User: The target is ThiS, a small bacterial sulfur-carrier protein used in thiamine biosynthesis. The binder is an antibody Fv.
ThiS sequence: MIIVVNGKEVETSETGISIMGFINSKGLCPEQVVVEHNGQVVECEQWEQIKLQDNDHLEVLRFVGGG
Starting Fv, heavy then light chain: VH: QVQLVQSGAEVKKPGSSVKVSCKASGGSGGIYQIGWVRQAPGQGLEWVGSVLPVLGKPNYARKFQGRVTITADKSSNIAYMELTSLRFEDTAVYYCARGPLVPENESEFDASSYEVVWGQGTTVTVSS VL: QSALTQPPSASGSPGQSVTISCTGTYNEDGRLEDVSWYQQHAGKVPKLMIFEFNKRPSGVPDRFSGSKSGNTASLTVSGLQAEDEADYYCSSYDGKDGEWVFGGGTKLTVL

Here is the predicted structure of the unmutated complex.
């Protein structure tokens, strides 16, 4: 499966991985990142339910400082 | 180019509340955070908390937990910080600041394009 | 109390280099998280000089640089100029308490 993450093609051998599964596979803390899935910001509570599909677009963003 | 304009100075009595506003103008798209920092006279900077306006999710310093509420109104581009049960030591200049979030994969991010914008500050004086 | 320790003052002559340290006590692995440096002239709003240890944002000259080693981050100001006289604050994320923390500040004097 090929998805686009932050504008870059990423190949994954896993099919049906959730957004939460992807974030965890990168070693990221869910509370320190914001995810935009196909143009929509999605809350962390929804990440386990959203399964990634071929050609999905993710923007994974982190906070910088306290503001 | 973004500008942050804060509400005017406030003089408050102990035990009362203050609500400081921070309005962004000239804003562009993108995902950003509004942070709140205060500075008591002659003292250093102190982080109060922040909010992610796109989700309305705040984060507060433990010191202020239970006394501070930070909100954002996406439709008006105004963020608010309300501090309750005011004490003399809450006398400070309160700043808002706006910074965009950055891509987790840093190889594509140009740091020289990153910019944090500050409001002018709001002086809150707590006196009897 | 602040989890980040800075020297209260630093000084240097024009043209010299000065390094300001920022040492954390909240990271059990001896590692700081996401250190930023802020400059504040007297009576002015703060300005971000460095983020994520060593990255310079828009409008910051390259004579300002940041580094880290273990649980200490450093801001180096080279080619010191009179206008560099200001207070400097580091900040870091405290993962234990889930909050951002500022150091106590360093007053940089240009002699």
């Amino acid at each position: 499966m090929i998805i686009v993450v932050n504008g870059k093609e990423v190949e994954t051998s896993e099919t049906g991985i959730s957004i939460m599964g992807f974030i965890n596979s990168k070693g990221l803390c869910p509370e320190q990142v914001v995810v935009e899935h196909n143009g929509q910001v999605v809350e962390c509570e929804q990440w386990e339910q959203i399964k990634l599909q071929d050609n999905d677009h993710l923007e994974v963003l982190r906070f910088v400082g306290g503001g | 180019q973004v500008q942050l304009v804060q509400s005017g100075a406030e003089v408050k009595k102990p035990g009362s509340s203050v609500k400081v506003s921070c309005k962004a103008s000239g804003g562009s798209g993108g995902i950003y955070q509004i942070g709140w920092v205060r500075q008591a006279p002659g003292q250093g900077l102190e982080w109060v908390g922040s909010v992610l306006p796109v989700l309305g999710k705040p984060n507060y310093a433990r010191k202020f937990q239970g006394r501070v509420t930070i909100t954002a109104d996406k439709s008006s581009n105004i963020a608010y910080m309300e501090l309750t049960s005011l004490r003399f030591e809450d006398t400070a200049v309160y700043y808002c600041a706006r910074g965009p979030l950055v891509p987790e994969n840093e190889s594509e991010f140009d740091a020289s394009s990153y910019e944090v914008v500050w409001g002018q500050g709001t002086t809150v004086t707590v006196s009897s | 109390q602040s989890a980040l320790t800075q020297p209260p003052s630093a000084s240097g002559s024009p043209g010299q280099s000065v390094t300001i340290s920022c040492t954390g006590t909240y990271n059990e692995d001896g590692r700081l998280e996401d250190v930023s440096w802020y400059q504040q002239h007297a009576g002015k709003v703060p300005k971000l000089m460095i983020f994520e240890f060593n990255k310079r944002p828009s409008g910051v000259p390259d004579r300002f640089s940041g580094s880290k080693s273990g649980n200490t981050a450093s801001l180096t100001v080279s080619g010191l100029q009179a206008e560099d006289e200001a207070d400097y604050y580091c900040s870091s994320y405290d993962g234990k308490d889930g909050e951002w923390v500022f150091g106590g500040g360093t007053k940089l004097t240009v002699l």
How does this starting design sit on the target?

Model: I'll mark binder residues H: or L:, numbered sequentially along each chain; residues without a prefix belong to ThiS. The poses here are modelled, and it is computation, not experiment, that judges whether a change helps, hurts or does nothing.

In the starting model, the heavy chain covers a greasy strand surface. H:Ile31 packs on Leu61, H:Leu52 on Val34 and Phe63, and H:Val54 on Val41. H:Leu101 reaches Val34, Leu61, Arg62 and Phe63. H:Val102 and H:Glu104 pair backbone to backbone with Arg62 and Val60. The light chain sits by the glycine-rich tail, where L:Trp100 packs on Gly65 and Gly66 and L:Phe51 on Val64.

User: Take H:Leu52 to Ile with L:Asp34 to Ser. H:Leu52 packs on Val34 and Phe63, while L:Asp34 only grazes Phe63, Val64 and Gly65. Is this pair predicted to impair binding?

Model: Yes, the model expects binding to be impaired, so neither substitution is kept. H:Ile52 holds Phe63 but loses Val34. L:Ser34 gains a side-chain hydrogen bond to the backbone of Val64, which evidently doesn't compensate. Isoleucine's different shape may fill the space near Val34 less well, though the two effects can't be separated.

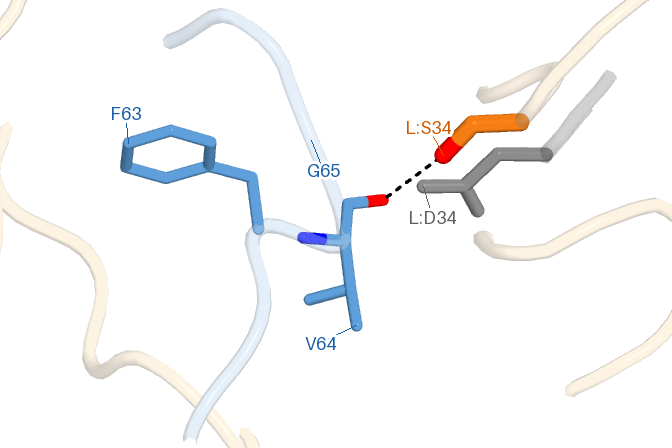
Close-up of L:Asp34 to Ser, with the old side chain in gray, the new one in orange and target residues Phe63, Val64 and Gly65 in blue. The close-ups each come from a single predicted structure, whose polar contacts are dashed; the description keeps to bonds found in a majority of the models.

User: Next, H:Ser50 to Thr with L:Phe51 to Met. H:Ser50 lies at the edge of Gly66, and L:Phe51 packs on Val64. Does the pair make a better or a worse binder?

Model: Neither; its predicted binding stays comparable, and the best design so far is unchanged. H:Thr50 still only skirts Gly66, and L:Met51 still packs on Val64. Both swaps are conservative, and methionine is probably greasy enough to stand in for phenylalanine here.

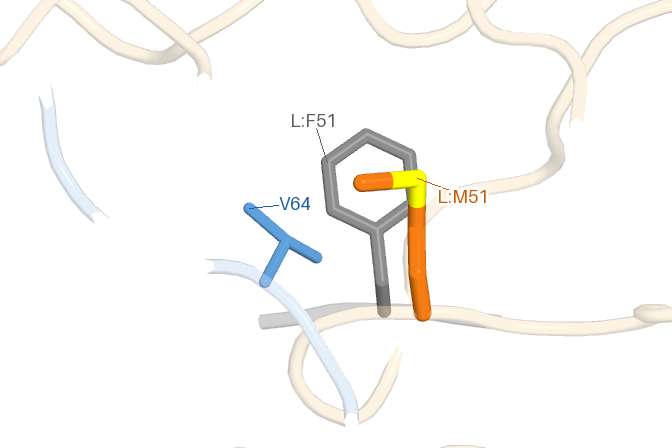
Close-up of L:Phe51 to Met beside target Val64.

User: Now H:Leu52 to Ile again, this time with H:Leu101 to Tyr. H:Leu101 touches Val34, Leu61, Arg62 and Phe63. Is ThiS predicted to be held more firmly than by the best design so far?

Model: No, less firmly, so the variant is dropped. H:Tyr101 keeps all four of its neighbors. H:Ile52, however, loses Phe63 and barely meets Val34, and H:Trp47 lets go of Gly66. The weaker packing around position 52 may be part of the cost, but tyrosine's share is unknown.

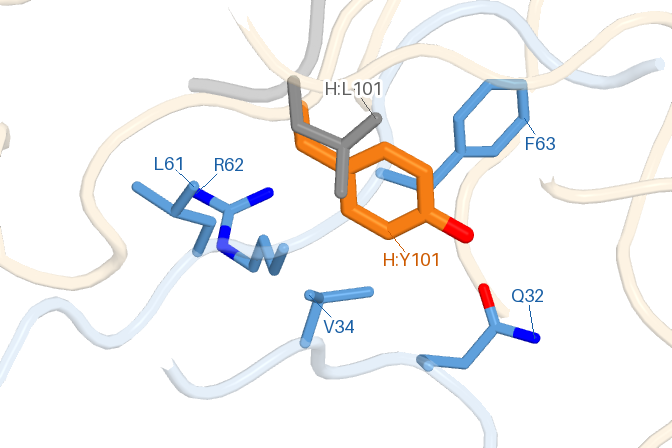
Close-up of H:Leu101 to Tyr, with target Gln32, Val34, Leu61, Arg62 and Phe63.

User: What about H:Val54 to Leu plus H:Lys57 to Leu? H:Val54 packs on Val41, and H:Lys57 lies loosely near Cys44 and Glu45. Does this raise predicted binding?

Model: It doesn't; it is predicted to lower it, and both substitutions are set aside. H:Leu54 still packs on Val41, but H:Leu57 has no steady contact. Losing a positive charge close to Glu45 is a plausible reason, although the longer side chain at 54 could also contribute.

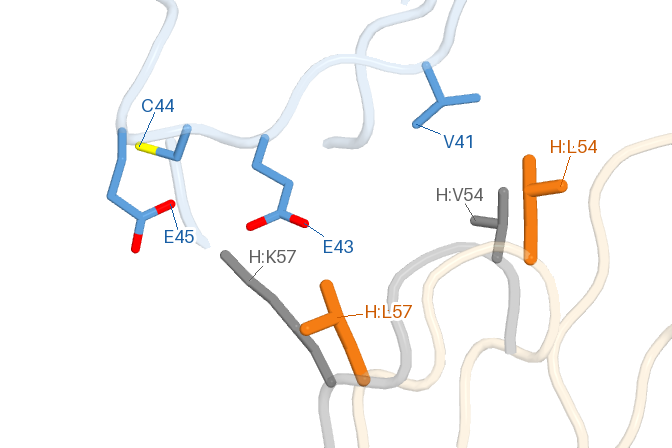
Close-up of H:Val54 to Leu and H:Lys57 to Leu, near target Val41, Glu43, Cys44 and Glu45.

User: Consider H:Gln33 to Ser with H:Glu104 to Tyr. H:Gln33 packs on Phe63, and its side chain hydrogen-bonds to the backbone of Gly67. H:Glu104 packs on Leu28 and Val60, pairs with Val60 through the backbone, and forms a salt bridge with Arg62. Is the variant predicted to be stronger or weaker?

Model: Stronger, by prediction, so both substitutions carry forward. That isn't obvious from the contacts: H:Ser33 only brushes Phe63, and the salt bridge is gone. H:Tyr104 does keep Leu28, Val60 and the backbone pairing. An aromatic ring may suit those greasy neighbors better than a charged group, but the pair was judged together.

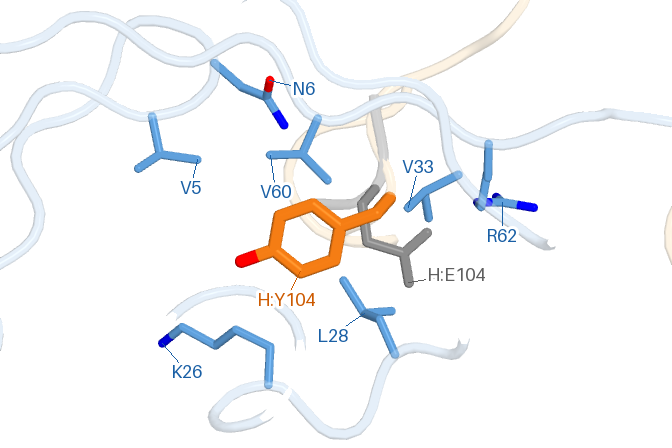
Close-up of H:Glu104 to Tyr, with target Val5, Asn6, Lys26, Leu28, Val33, Val60 and Arg62.

User: On that new best design, try H:Gly99 to His alone. H:Gly99 has no steady contact with ThiS. Is the association predicted to be disrupted?

Model: No, the model has it promoted, and H:His99 is carried forward. The new side chain hydrogen-bonds to the backbone of Gly65 and packs on Gly65, Gly66 and Gly67. Glycine had no side chain to offer, so histidine probably helps by adding both polarity and surface. As the only substitution, it earns the credit.

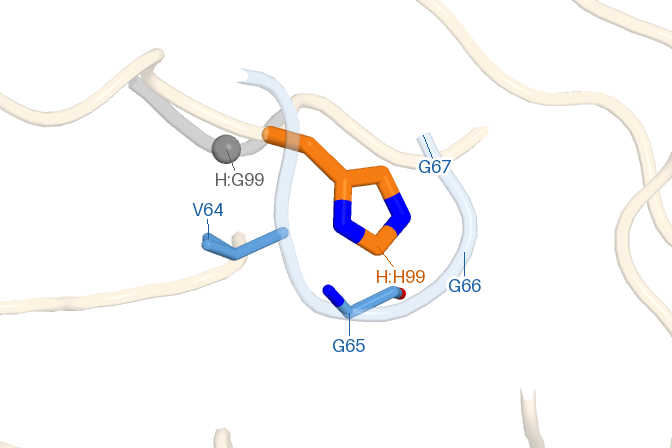
Close-up of H:Gly99 to His against target Val64, Gly65, Gly66 and Gly67.

User: Then H:Glu108 to Asp with L:Tyr93 to Phe. H:Glu108 packs on Lys8; L:Tyr93 packs on Gln32 and hydrogen-bonds to it. Does predicted binding suffer?

Model: No; it is predicted to remain intact, without beating the best design so far, which stands. H:Asp108 keeps Lys8 and forms a salt bridge with it, while L:Phe93 loses its steady contact. A gain in one place may offset a loss in the other, or neither may matter much.

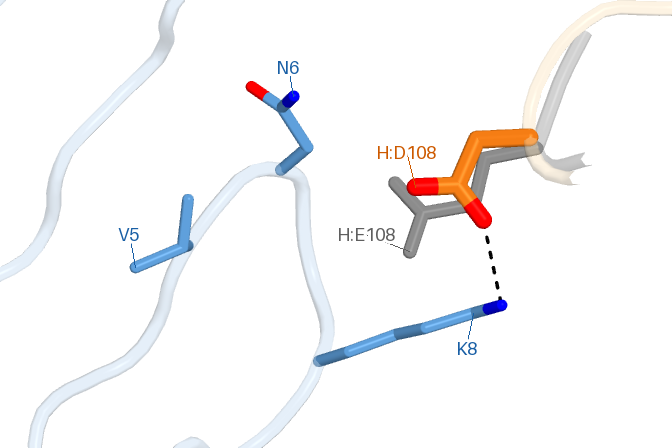
Close-up of H:Glu108 to Asp, with target Val5, Asn6 and Lys8.

User: L:Arg31 to Asn is a single substitution at a residue with no steady target contact. Does it turn the design into a better or a worse binder?

Model: Neither; the prediction is comparable binding, and L:Arg31 stays. L:Asn31 has no steady contact either. The side chain is probably too remote for its charge to count for much.

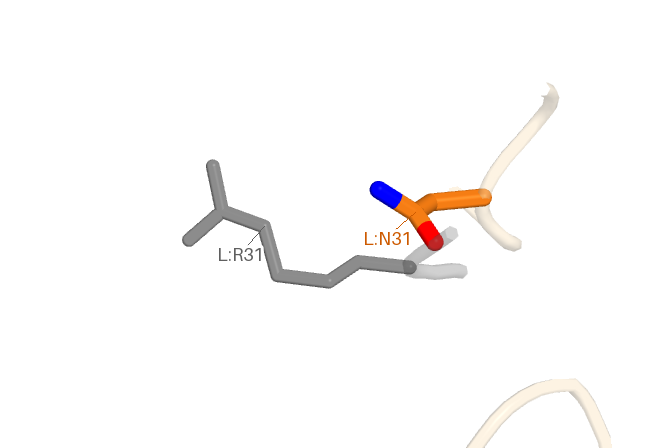
Close-up of L:Arg31 to Asn, where no target residue is near enough to be drawn.

User: How about H:Leu101 to Gln with L:Tyr93 to Glu? H:Leu101 still packs on Val34, Leu61, Arg62 and Phe63, and L:Tyr93 still packs on and hydrogen-bonds to Gln32. Would ThiS be bound more firmly?

Model: No, far less firmly, according to the prediction; both are rejected. H:Gln101 keeps Leu61 and Phe63 and gains a side-chain hydrogen bond to the backbone of Phe63, but loses Val34 and Arg62. L:Glu93 keeps only the hydrogen bond. Putting a polar group into a greasy pocket is a likely part of the penalty, with L:Glu93's share unresolved.

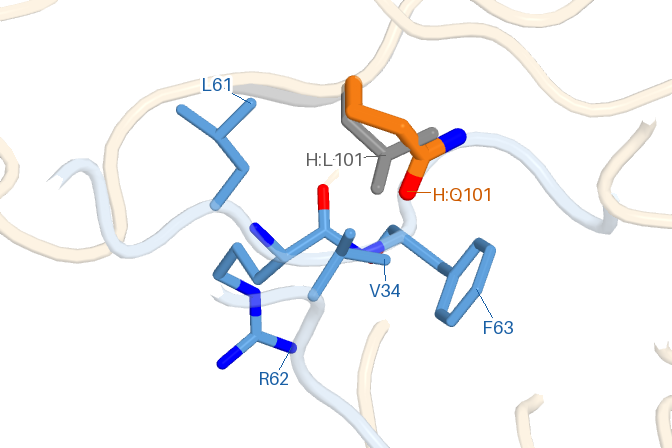
Close-up of H:Leu101 to Gln, with target Val34, Leu61, Arg62 and Phe63.

User: Try H:Val54 to Leu with H:Val102 to Trp. H:Val54 packs on Val41. H:Val102 packs on Arg62 and Val64 and pairs with Arg62 through the backbone. Does predicted binding rise?

Model: It doesn't; it falls, and the best design so far is retained. H:Leu54 keeps Val41. H:Trp102 keeps Val64 and the backbone pairing but no longer packs on Arg62, and nearby H:Pro103 and H:Tyr104 lose their backbone hydrogen bonds to Arg62. Tryptophan may simply be too large for this spot.

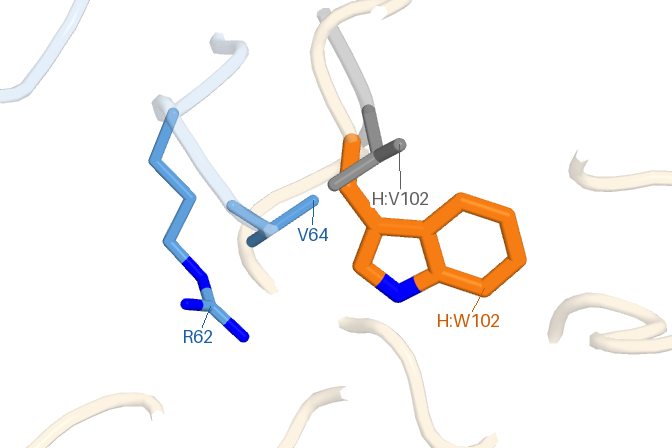
Close-up of H:Val102 to Trp beside target Arg62 and Val64.

User: Now H:Ser33 to Arg with H:Leu52 to Phe. H:Ser33 packs on Phe63 and hydrogen-bonds through its side chain to the backbone of Gly67; H:Leu52 packs on Val34 and Phe63. Stronger or weaker?

Model: Stronger, the model predicts, and both substitutions carry forward. H:Arg33 keeps the same contacts as serine. H:Phe52 keeps Val34 and Phe63 and adds Gln32, while H:Lys57 now forms a salt bridge with Glu45. The larger aromatic surface at 52 is a reasonable explanation, but arginine's contribution isn't isolated.

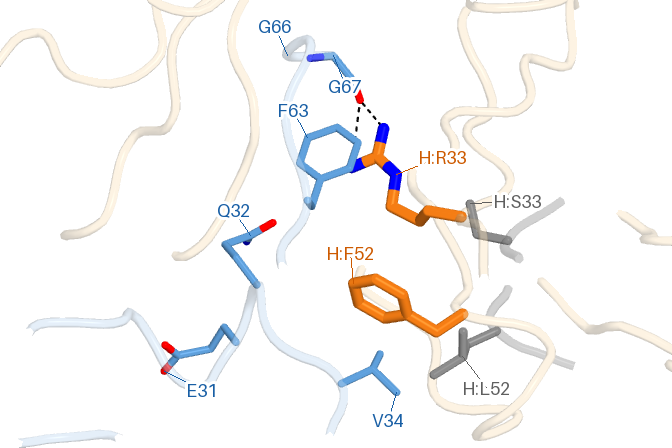
Close-up of H:Ser33 to Arg and H:Leu52 to Phe, with target Glu31, Gln32, Val34, Phe63, Gly66 and Gly67.

User: Take H:Pro103 to Phe with H:Glu108 to Tyr. H:Pro103 packs on Leu61, and H:Glu108 now only skims Asn6 and Lys8. Is the association predicted to be disrupted?

Model: Yes, severely, so neither is kept. Locally the contacts grow: H:Phe103 packs on Asn6 and Leu61, and H:Tyr108 on Asn6 and Lys8. Elsewhere, H:Ile31 loses Val34, H:Phe52 loses Gln32 and H:Val54 loses Val41. The added bulk may cost more across the interface than it gains nearby.

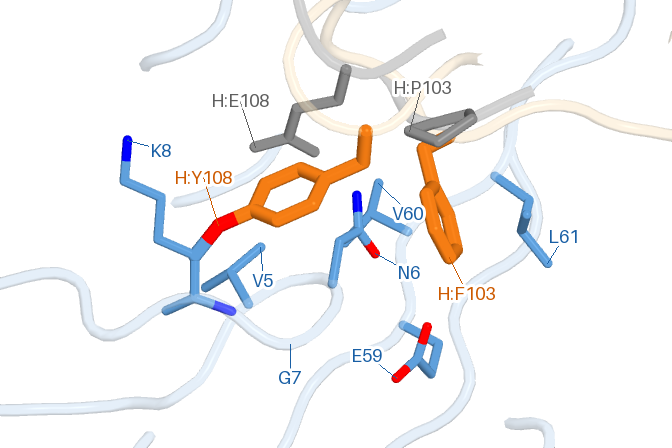
Close-up of H:Pro103 to Phe and H:Glu108 to Tyr, with target residues including Asn6, Lys8, Val60 and Leu61.

User: And H:Glu108 to Phe with L:Ser91 to Val? H:Glu108 skims Asn6 and Lys8; L:Ser91 lightly touches Gly65, Gly66 and Gly67. Is binding predicted to be impaired?

Model: Yes, impaired, and the best design so far holds its place. Neither new side chain makes steady contact, and H:Arg33 loses its hydrogen bond to the backbone of Gly67. Replacing a charged group near Lys8 with a greasy one may hurt, as may valine beside the tail.

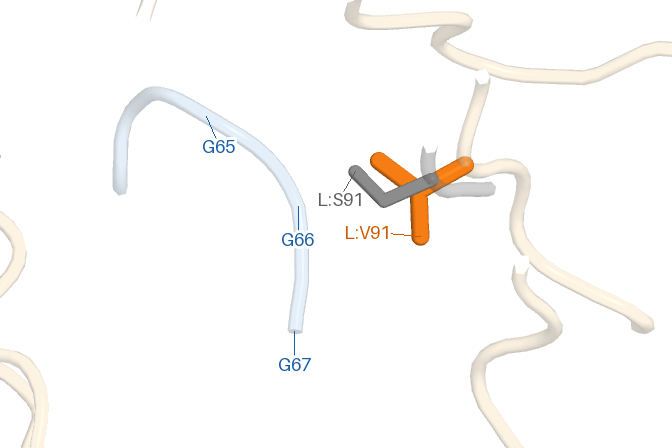
Close-up of L:Ser91 to Val near target Gly65, Gly66 and Gly67.

User: Consider H:Tyr104 to Glu with L:Asp34 to Leu. H:Tyr104 now packs on Val5, Lys26, Leu28 and Val60, with backbone hydrogen bonds to Val60 and Arg62. L:Asp34 just grazes Phe63. A better binder or a worse one?

Model: A worse one, by prediction; both are discarded. H:Glu104 keeps Leu28, Val60 and the Val60 pairing but loses Val5, Lys26 and the Arg62 bond. L:Leu34 gains Gln32, Phe63 and Val64, yet H:Arg33 loses Phe63 and Gly67. Glutamate's smaller, charged side chain probably covers the greasy patch less well, though leucine may share the blame.

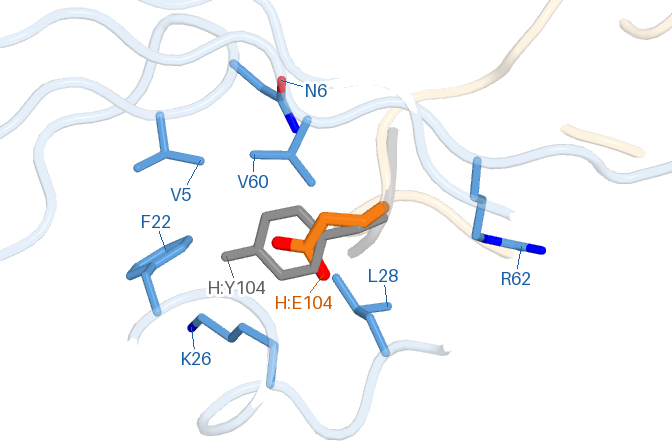
Close-up of H:Tyr104 to Glu, with target residues including Val5, Lys26, Leu28, Val60 and Arg62.

User: Next, H:Val54 to Phe with L:Ser36 to Thr. H:Val54 packs on Val41, and L:Ser36 hydrogen-bonds through its side chain to the backbones of Gly65 and Gly66. Is ThiS held more firmly?

Model: No, less firmly in the prediction, so both are dropped. H:Phe54 still packs on Val41, but L:Thr36 keeps only the Gly66 bond. H:Ile31 also loses Val34, and H:Phe52 loses Gln32. Threonine's extra bulk may fit poorly beside the tail; phenylalanine's effect can't be told apart.

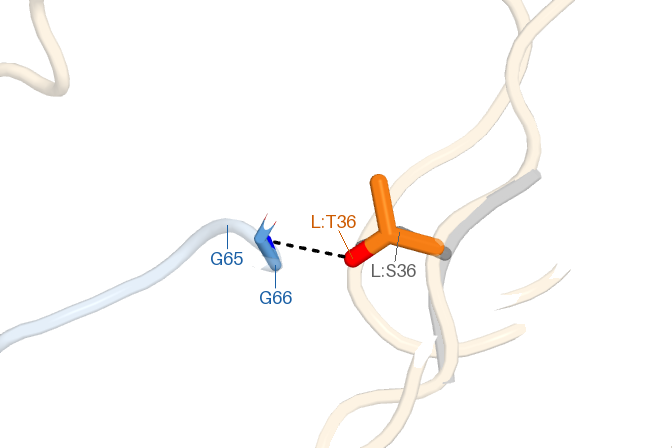
Close-up of L:Ser36 to Thr near target Gly65 and Gly66, with the old binder laid onto the new pose.

User: Then H:Arg33 to Thr with H:Tyr104 to Asp. H:Arg33 packs on Phe63 and hydrogen-bonds to the backbone of Gly67; H:Tyr104 has the contacts you just described. Does this raise predicted binding?

Model: It doesn't; it lowers it by a wide margin, and neither is adopted. H:Thr33 keeps Phe63 and the Gly67 bond. H:Asp104 keeps Leu28 and Val60 and gains a salt bridge with Arg62, but loses Val5 and Lys26. Aspartate is probably too short and too polar to replace the ring, even with that salt bridge.

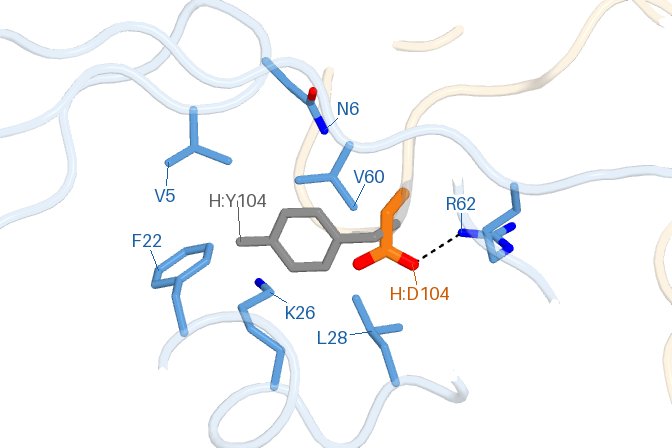
Close-up of H:Tyr104 to Asp, with target residues including Val5, Asn6, Lys26, Leu28, Val60 and Arg62.

User: Which design is best overall, and what does this target want from a binder?

Model: The best is the one carrying H:Gln33 to Arg, H:Leu52 to Phe, H:Gly99 to His and H:Glu104 to Tyr. It is predicted to bind far better than the start.
Final Fv, heavy then light chain: VH: QVQLVQSGAEVKKPGSSVKVSCKASGGSGGIYRIGWVRQAPGQGLEWVGSVFPVLGKPNYARKFQGRVTITADKSSNIAYMELTSLRFEDTAVYYCARHPLVPYNESEFDASSYEVVWGQGTTVTVSS VL: QSALTQPPSASGSPGQSVTISCTGTYNEDGRLEDVSWYQQHAGKVPKLMIFEFNKRPSGVPDRFSGSKSGNTASLTVSGLQAEDEADYYCSSYDGKDGEWVFGGGTKLTVL

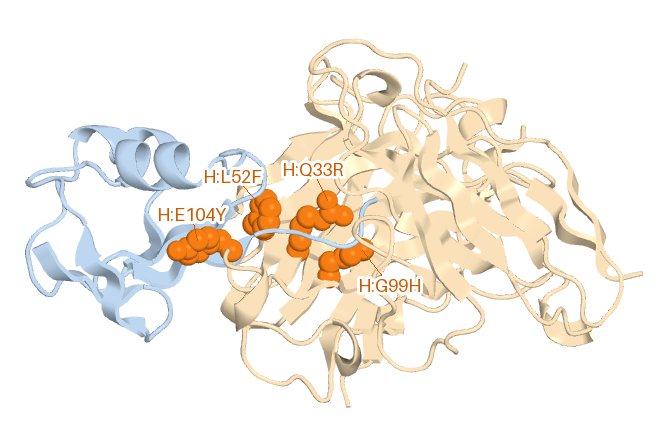
The whole final complex, with ThiS in pale blue, the binder in pale orange and the side chains that differ from the start as orange spheres.

The predictions favor greasy and aromatic side chains over the strand surface. At H:52, phenylalanine appears in a gain and isoleucine in two losses, always alongside another substitution. H:101 seems to want leucine: glutamine coincides with a large loss and tyrosine with a smaller one. At H:104, tyrosine comes with a gain, while glutamate and aspartate come with losses, so a salt bridge to Arg62 looks like a poor trade for the ring.

Around the glycine tail, small or polar side chains that reach the backbone fit well. H:His99 is the clearest case, having been tried alone; L:Ser36 is probably best left as serine. H:33 makes similar contacts as serine, threonine or arginine, so its preference remains open.

Near the acidic Glu43 and Glu45, keeping H:Lys57 looks sensible. Extra bulk is the thing to avoid at H:54, H:102 and H:103, where every larger side chain tried came with a loss, though never alone. At H:108, an acid seems safer than an aromatic. L:31 and L:51 tolerate the changes tried, so they offer freedom rather than leverage.